Interviewer: The target is a winged helix-turn-helix transcriptional regulator from Bacillota: MEHVFIENAKLFKALGDPKRLKIIELLSKGEMCACKILEAFEMSQSTLSHHLKILSDCGLIKGRNEGKWIHYSLNKDNLEKIQQLLEGLNK

The starting design is a 93-residue minibinder: PEEELRRIAAALPTMTEEDRKEYARQLAEIVRQDPSEEGADRFLEIFADELMEMGLEREEAQNWAQVFYHFAKNEDEEKLRKFFKDAAEVLNQ

A model of the two together, with the target as the first chain:
């Protein structure tokens, strides 16, 4: 199987969840730690950890360490890749 | 306070409901007594280290520590009790 299709499918699977889409929307407004994401959502930390891992493993988000804190942000390059893929299909 | 933080974190898998009530109060008090950046860093380091010793990956342990610190600082004991229960379920799997 062509490697590009496998990697793109992982990105779409990661996006195919309402809670993960909401996490992405929240992070589009700026970088934040898990505790701030939890304040915006009514979910458990274990559930958030699961979603953050899925988004991180496929490269849609990234973590930045600041001392003992982790701040999450969007990986805009990978979001742009999805946008370009869809534009190409729509043409 | 360091020893008490280690004891609370290490107790997560075996806390009773009464333990959760008492430890939520104790975490809030610990943060209230030292709200400095240095106090926060010690809290985060100790809690994350204990969680990693119990099997969590570093990033997950750091996120849990940040969550406990945040809600302890806000003195939200109800949320702390819920997060204690949540963490115990993760650690006992």

Where do they meet?

Designer: The binder's fourth helix lies across the target's helical residues Ala34, Cys35, Leu38, Glu39 and Gln45, and its strand residues Trp69, Ile70 and Tyr72. The third helix reaches target Lys68 and Trp69, and the fifth reaches Leu38, Gln45 and Ser46. All structures and binding outcomes here are computed, not measured.

Interviewer: Each step mutates the best binder so far, the incumbent. Take Asp41Tyr/Glu60Lys/Phe83Tyr. Asp41 touches target Lys68, Glu60 grazes Ser49, and Phe83 rests on Leu38 and Gln45. Is this variant predicted to bind more strongly?

Designer: No, it appears to bind far more weakly. It has no reliable modelled placement, so contacts cannot explain the loss. The starting design stays.

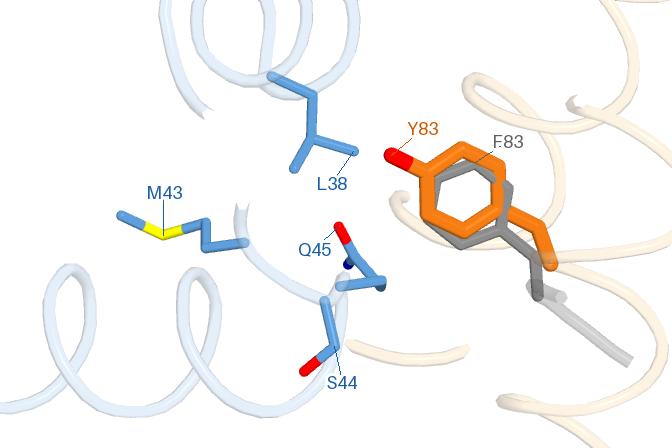
Phe83Tyr near target Leu38 and Gln45, with the old side chain gray, the new one orange and target residues blue. Each close-up shows one of several predicted models, with close polar atoms joined by dashes; the discussion ignores those that don't recur across predictions.

Interviewer: Will the target be bound less tightly after Asp41Glu, at that same contact with its Lys68?

Designer: No, more tightly, by prediction, and this becomes the incumbent. Glu41 still touches Lys68, and binder Glu37 gains a hydrogen bond to target Trp69. The extra methylene probably gives the acid a more comfortable reach.

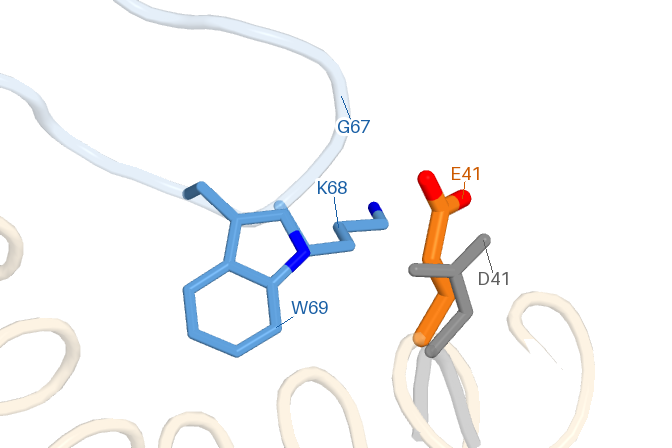
Asp41Glu beside target Gly67, Lys68 and Trp69.

Interviewer: Consider Glu60Asp/Gln66Ala. Glu60 skims target Ser49; Gln66 touches Trp69 and Ile70 and hydrogen-bonds to the latter's backbone. Worth it?

Designer: Probably, yes. A gain is predicted, and both carry forward. Asp60 hydrogen-bonds to Ser49, while Ala66 retains only the Trp69 contact. Shorter side chains may let the helix settle closer, though either mutation could be responsible.

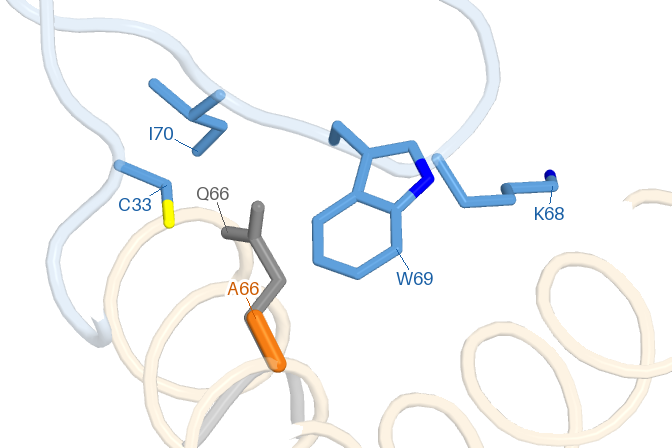
Gln66Ala beside target Trp69 and Ile70.

Interviewer: Glu41 now touches target Gly67 and Lys68, bonding to the lysine's backbone, and Phe83 still meets Leu38 and Gln45. Up, down or flat after Glu41His/Phe83Trp?

Designer: Far down, in the prediction. His41 keeps only the Lys68 contact, and Trp83 hydrogen-bonds to Gln45 but leaves Leu38. Binder Glu37 and Asp60 lose their hydrogen bonds, suggesting that the larger rings shift the binder.

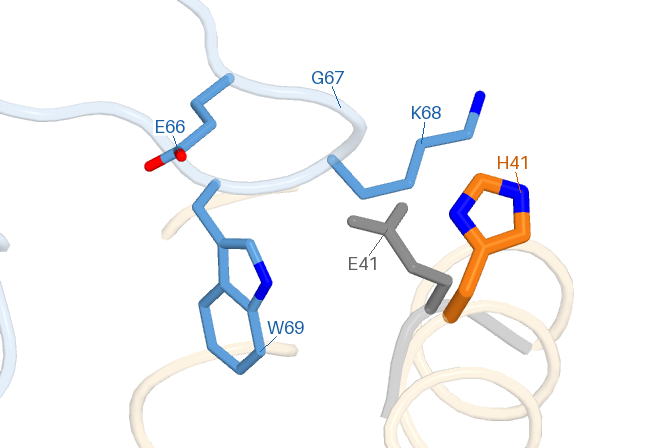
Glu41His beside target Gly67, Lys68 and Trp69.

Interviewer: In Arg81Val/Phe83Glu, Arg81 has no lasting target contact, and Phe83 lies against Leu38 and Gln45. Is stronger binding predicted?

Designer: Yes, it appears stronger, and both join the incumbent. Glu83 touches target Gln45 and hydrogen-bonds to its backbone, while binder Phe71 takes over Leu38. Gln45 lies near the start of a helix, where exposed backbone amides often welcome an acid. Val81 makes no steady contact but could contribute indirectly.

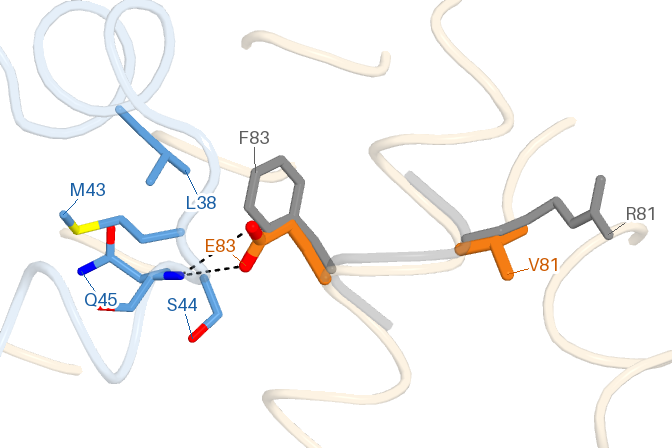
Arg81Val/Phe83Glu with target Leu38, Ser44 and Gln45.

Interviewer: Glu59 touches target Ile70 and hydrogen-bonds to Tyr72. Will binding be less tight after Glu59Met?

Designer: Yes, less tight, as modelled. Met59 abandons both for target Lys53, which also gains a salt bridge from binder Glu57. That apparently cannot replace a carboxylate bonded to the tyrosine hydroxyl.

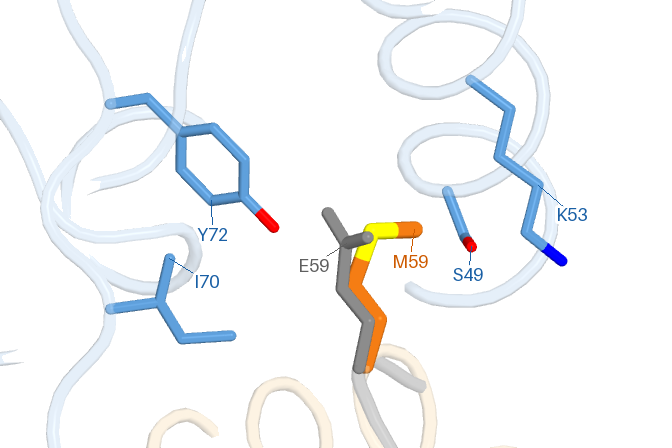
Glu59Met among target Lys53, Ile70 and Tyr72.

Interviewer: What about Leu44Ala/Phe71Ser? Leu44 leans on target Lys68 and Trp69, and Phe71 on Leu38. Worth it?

Designer: Probably not; binding is predicted to fall. Ala44 reaches only Trp69, Ser71 has no steady partner, and binder Glu37 loses its hydrogen bond. Both mutations remove hydrophobic surface, the likely cost.

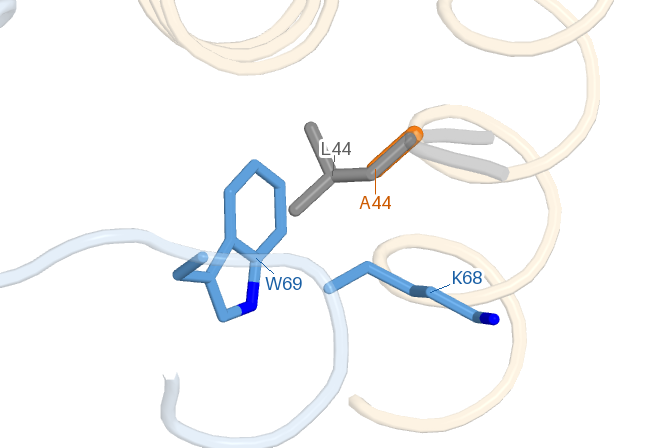
Leu44Ala beside target Lys68 and Trp69.

Interviewer: Now Glu37Tyr/Leu44Ile/Asp86Glu. Glu37 bonds to target Trp69, and Leu44 touches Lys68 and Trp69. Asp86 hydrogen-bonds to Ser44, Ser46 and the backbone of Gln45 and Ser46. Up, down or flat?

Designer: Predicted binding goes sharply down. Ile44 keeps its partners and binder Glu41 gains a bond to Trp69, but Tyr37 only brushes the target and Glu86 merely touches Ser44. Losing Asp86's hydrogen bonds plausibly matters most.

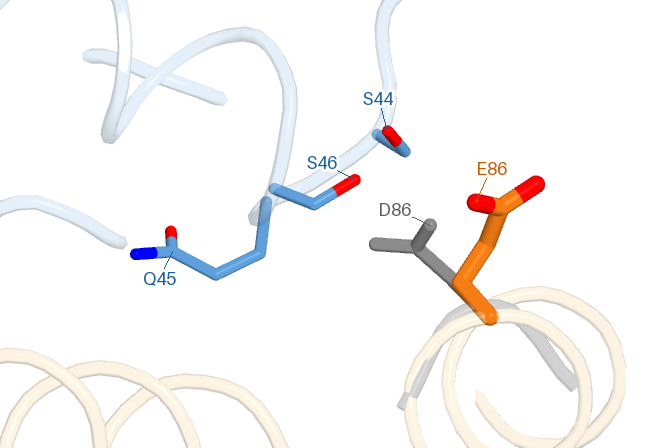
Asp86Glu beside target Ser44, Gln45 and Ser46.

Interviewer: Glu83 bonds to the backbone of target Gln45. Is Glu83Arg predicted to bind more strongly?

Designer: No, it appears much weaker. Arg83 lies on Leu38 instead, and binder Trp64, Phe71 and Asp86 each lose contact with a partner. Arginine's side chain cannot accept a backbone amide's hydrogen bond, and its charge probably suits this helix start poorly.

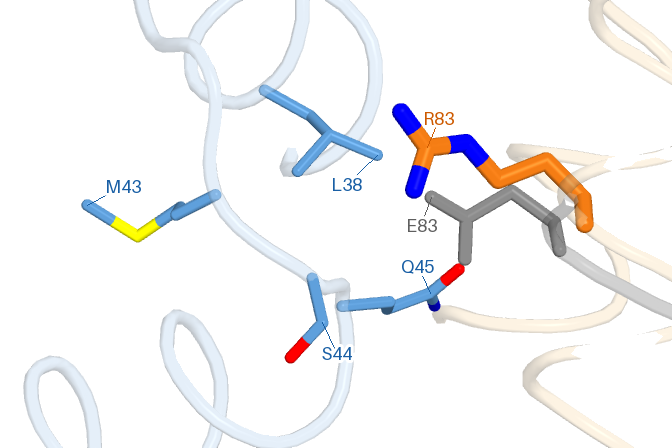
Glu83Arg near target Leu38, Ser44 and Gln45.

Interviewer: Val67 nestles among target Cys35, Leu38 and Gln45, and Asp86 bonds around Ser44 and Ser46. Will binding be less tight after Val67Leu/Asp86Gln?

Designer: Yes, far less tight, by prediction. Leu67 keeps the same neighbors, but Gln86 only touches Ser44, and binder Trp64, His70 and Phe71 lose packing. The missing hydrogen bonds, leucine's bulk, or both could explain it.

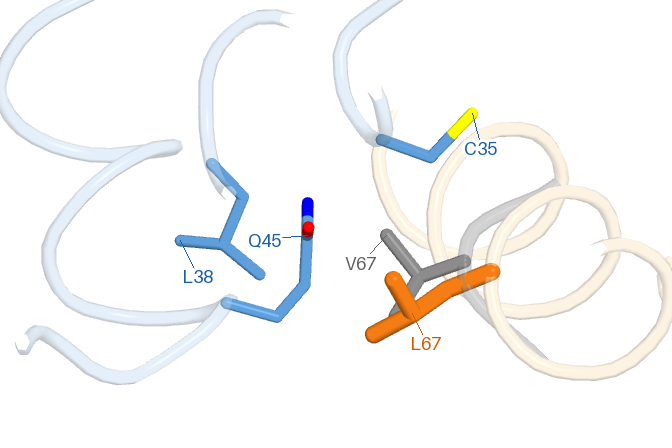
Val67Leu among target Cys35, Leu38 and Gln45.

Interviewer: Consider Glu41Tyr/Trp64Leu. Glu41 holds the backbone of target Lys68, and Trp64 covers Gln45 and Ser46. Worth it?

Designer: Probably not; a large fall is predicted. Tyr41 touches Gly67 and Lys68 without that bond, and Leu64 reaches only Gln45. Binder Glu37 and Gln62 also lose hydrogen bonds, so the cost seems spread across the interface.

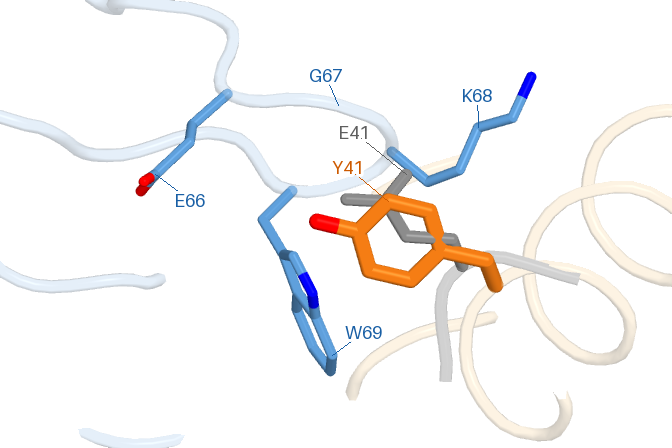
Glu41Tyr beside target Gly67, Lys68 and Trp69.

Interviewer: Ala66 sits against target Trp69. Up, down or flat after Ala66Leu?

Designer: Steeply down, as computed. Leu66 adds contacts with target Cys33 and Cys35, yet binder Glu37 and Glu41 lose their bonds to Trp69 and Lys68. Leucine probably wedges that part of the target away, so extra contact need not mean better fit.

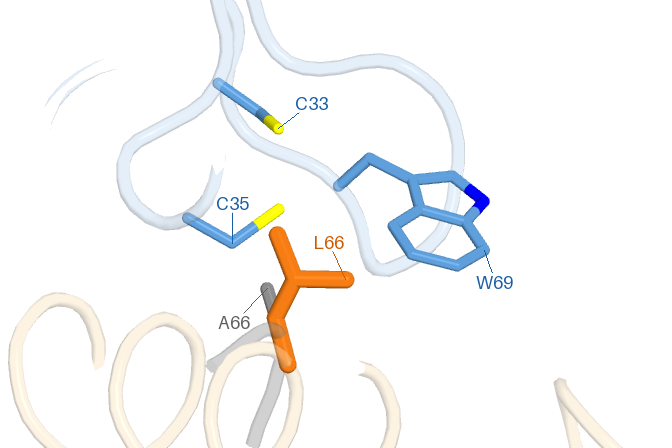
Ala66Leu among target Cys33, Cys35 and Trp69.

Interviewer: Glu41 and Glu83 bond to the target backbone at Lys68 and Gln45, respectively. Is Glu41Asp/Glu83Pro predicted to bind more strongly?

Designer: No, it appears far weaker. Asp41 only skims Lys68 and Trp69, and Pro83 has no steady contact. Aspartate seems too short, consistent with the earlier step, and proline may distort the binder's helix.

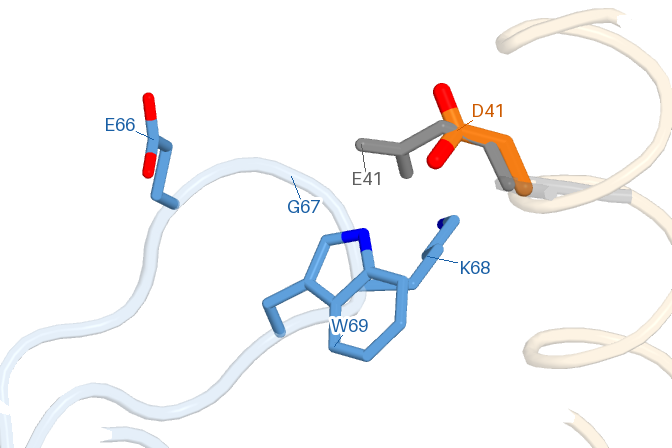
Glu41Asp beside target Lys68 and Trp69.

Interviewer: Will binding be less tight after Glu37Ile/Glu83Lys, which replaces the acids bonded to target Trp69 and Gln45?

Designer: Yes, much less tight, in the prediction. The binder finds no dependable position, so there are no contacts to interpret. The result does fit the trouble with a positive charge at binder position 83.

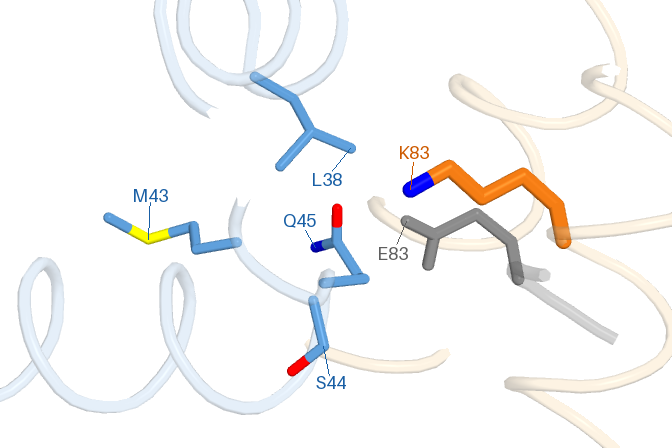
Glu83Lys near target Leu38, Ser44 and Gln45.

Interviewer: Take Glu59Ile/Asn63Glu. Both original residues hydrogen-bond to target Tyr72; Glu59 also touches Ile70, and Asn63 touches Ala34. Worth it?

Designer: Probably not; binding is predicted to drop. Glu63 keeps its contacts and adds bonds to target Gln45 and Ser49, but Ile59 scarcely reaches Ile70 or Tyr72, and binder Gln62 loses its bond to Asn65. As with methionine, losing Glu59 may outweigh the gains.

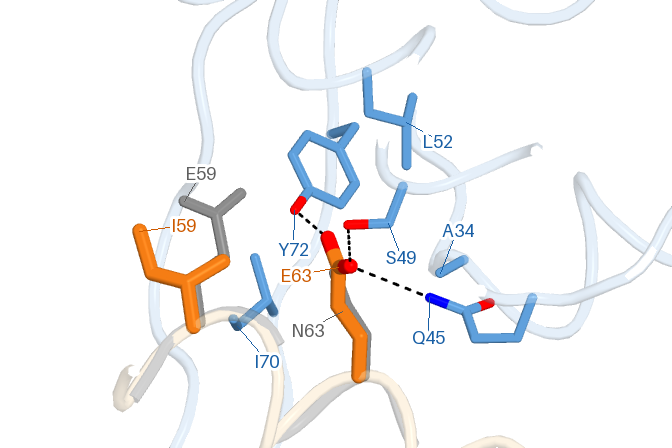
Glu59Ile/Asn63Glu with target Gln45, Ser49, Ile70 and Tyr72.

Interviewer: Next is Glu59Val/Val67Tyr/Glu83His. Glu59 bonds to target Tyr72, Val67 meets Cys35, Leu38 and Gln45, and Glu83 bonds to Gln45. Up, down or flat?

Designer: Down by a lot, as modelled. Val59 touches only Ile70. Tyr67 additionally reaches Ala34 and Leu48, and His83 bonds to Gln45, but binder Asp86 loses its bonds to Gln45 and Ser46. The added rings may push it out of place.

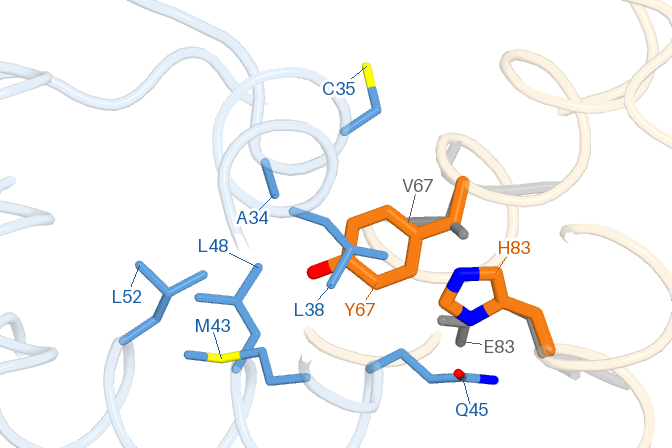
Val67Tyr/Glu83His with target Ala34, Leu38, Gln45 and Leu48.

Interviewer: In Trp64Tyr/Asn74Lys/Asp76Asn, Trp64 covers target Gln45 and Ser46, Asn74 grazes Glu39, and Asp76 sits in a loop without steady contact. Is stronger binding predicted?

Designer: Yes, it appears stronger, and all three enter the incumbent. Lys74 forms a salt bridge with Glu39, Tyr64 touches only Gln45, and Asn76 stays clear. Binder Lys79 now meets Leu38 and bonds to Met43's backbone, while Phe71 shifts to Glu39 and Asp86 gives up Gln45. The charge pair is a plausible cause, though it is not isolated.

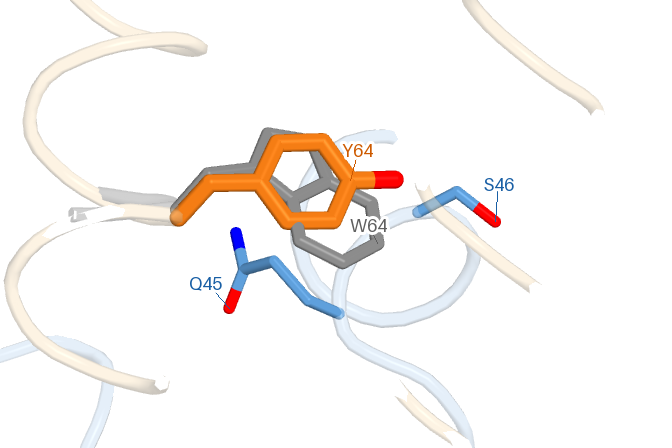
Trp64Tyr beside target Gln45 and Ser46.

Interviewer: Binder Glu45 touches target Lys68, and Asp86 bonds to Ser44 and Ser46. Will binding be less tight after Glu45Asp/Asp86Glu?

Designer: Yes, it is expected to loosen. Asp45 gains a salt bridge with Lys68, but Glu86 again forms no hydrogen bonds, and binder Asp60 loses its bond to Ser49 and a salt bridge with Lys53. Glutamate is probably too long for the serine pair.

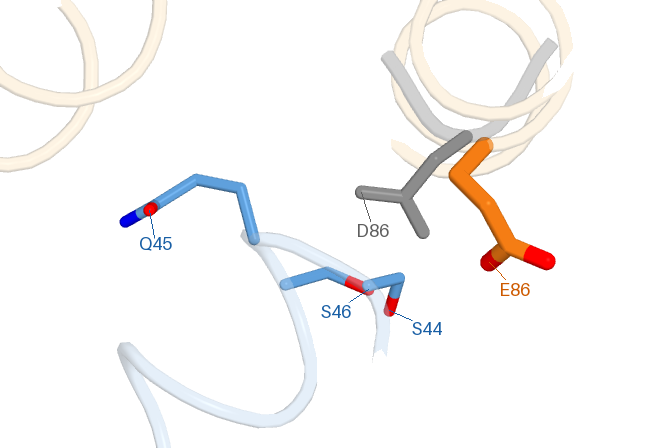
Asp86Glu beside target Ser44, Gln45 and Ser46.

Interviewer: How about Glu45Asp/Tyr69Met/Phe71Tyr? These binder residues touch target Lys68, Trp69 and Glu39, respectively. Worth it?

Designer: Probably not; a decline is predicted. Asp45 makes its salt bridge, but binder Glu41 loses Lys68. Met69 leaves Trp69, and Tyr71 only brushes Leu38 and Glu39. Lost aromatic packing may contribute, as may the two acids competing for one lysine.

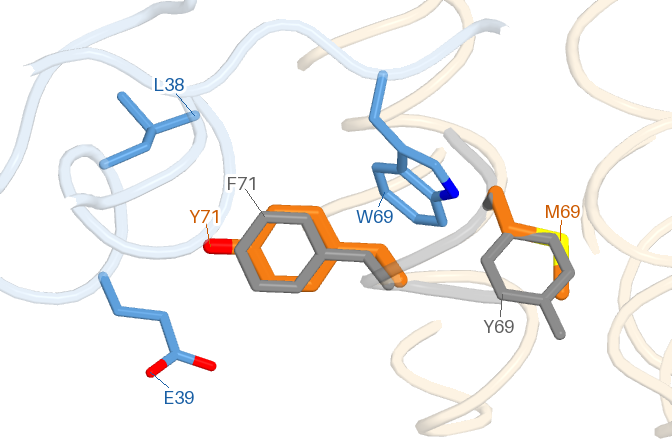
Tyr69Met/Phe71Tyr with target Leu38, Glu39 and Trp69.

Interviewer: Which design comes out best overall?

Designer: The one carrying Asp41Glu/Glu60Asp/Trp64Tyr/Gln66Ala/Asn74Lys/Asp76Asn/Arg81Val/Phe83Glu. It is predicted to bind far better than the start, with a confidently modelled interface.

Its sequence is: PEEELRRIAAALPTMTEEDRKEYARQLAEIVRQDPSEEGAERFLEIFADELMEMGLEREDAQNYAAVFYHFAKKENEEKLVKEFKDAAEVLNQ

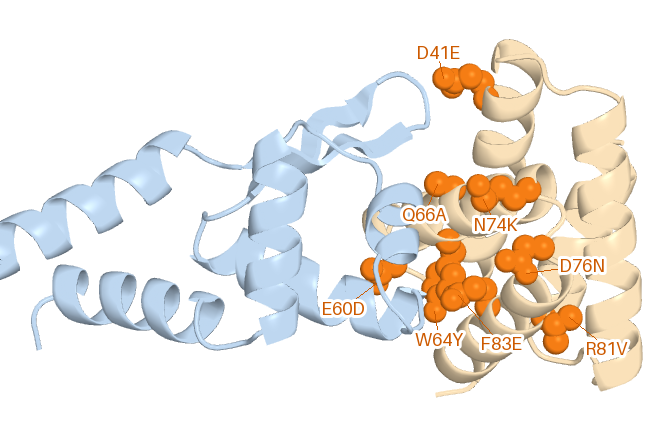
The final complex, target pale blue and binder pale orange, with side chains that differ from the start as orange spheres.

Interviewer: So what does this target want from a binder?

Designer: The predictions favor acids of the right length. Binder Glu83 and Asp86 engage the target's Ser44 to Ser46 stretch, Glu37 and Glu41 hold Trp69 and Lys68, Glu59 bonds to Tyr72, and Asp60 meets Ser49 and Lys53. Opposite target Glu39, they favor His70 and Lys74.

Between these polar anchors, they favor compact Ala66 and Val67, with Leu44 and Tyr69 against target Trp69, and Phe71 retained. Many of those preferences rest on combined mutations. Single mutations give the clearest warnings: avoid arginine at binder position 83, leucine at 66 and methionine at 59. More broadly, the predictions disfavor added bulk or new contacts that cost existing hydrogen bonds.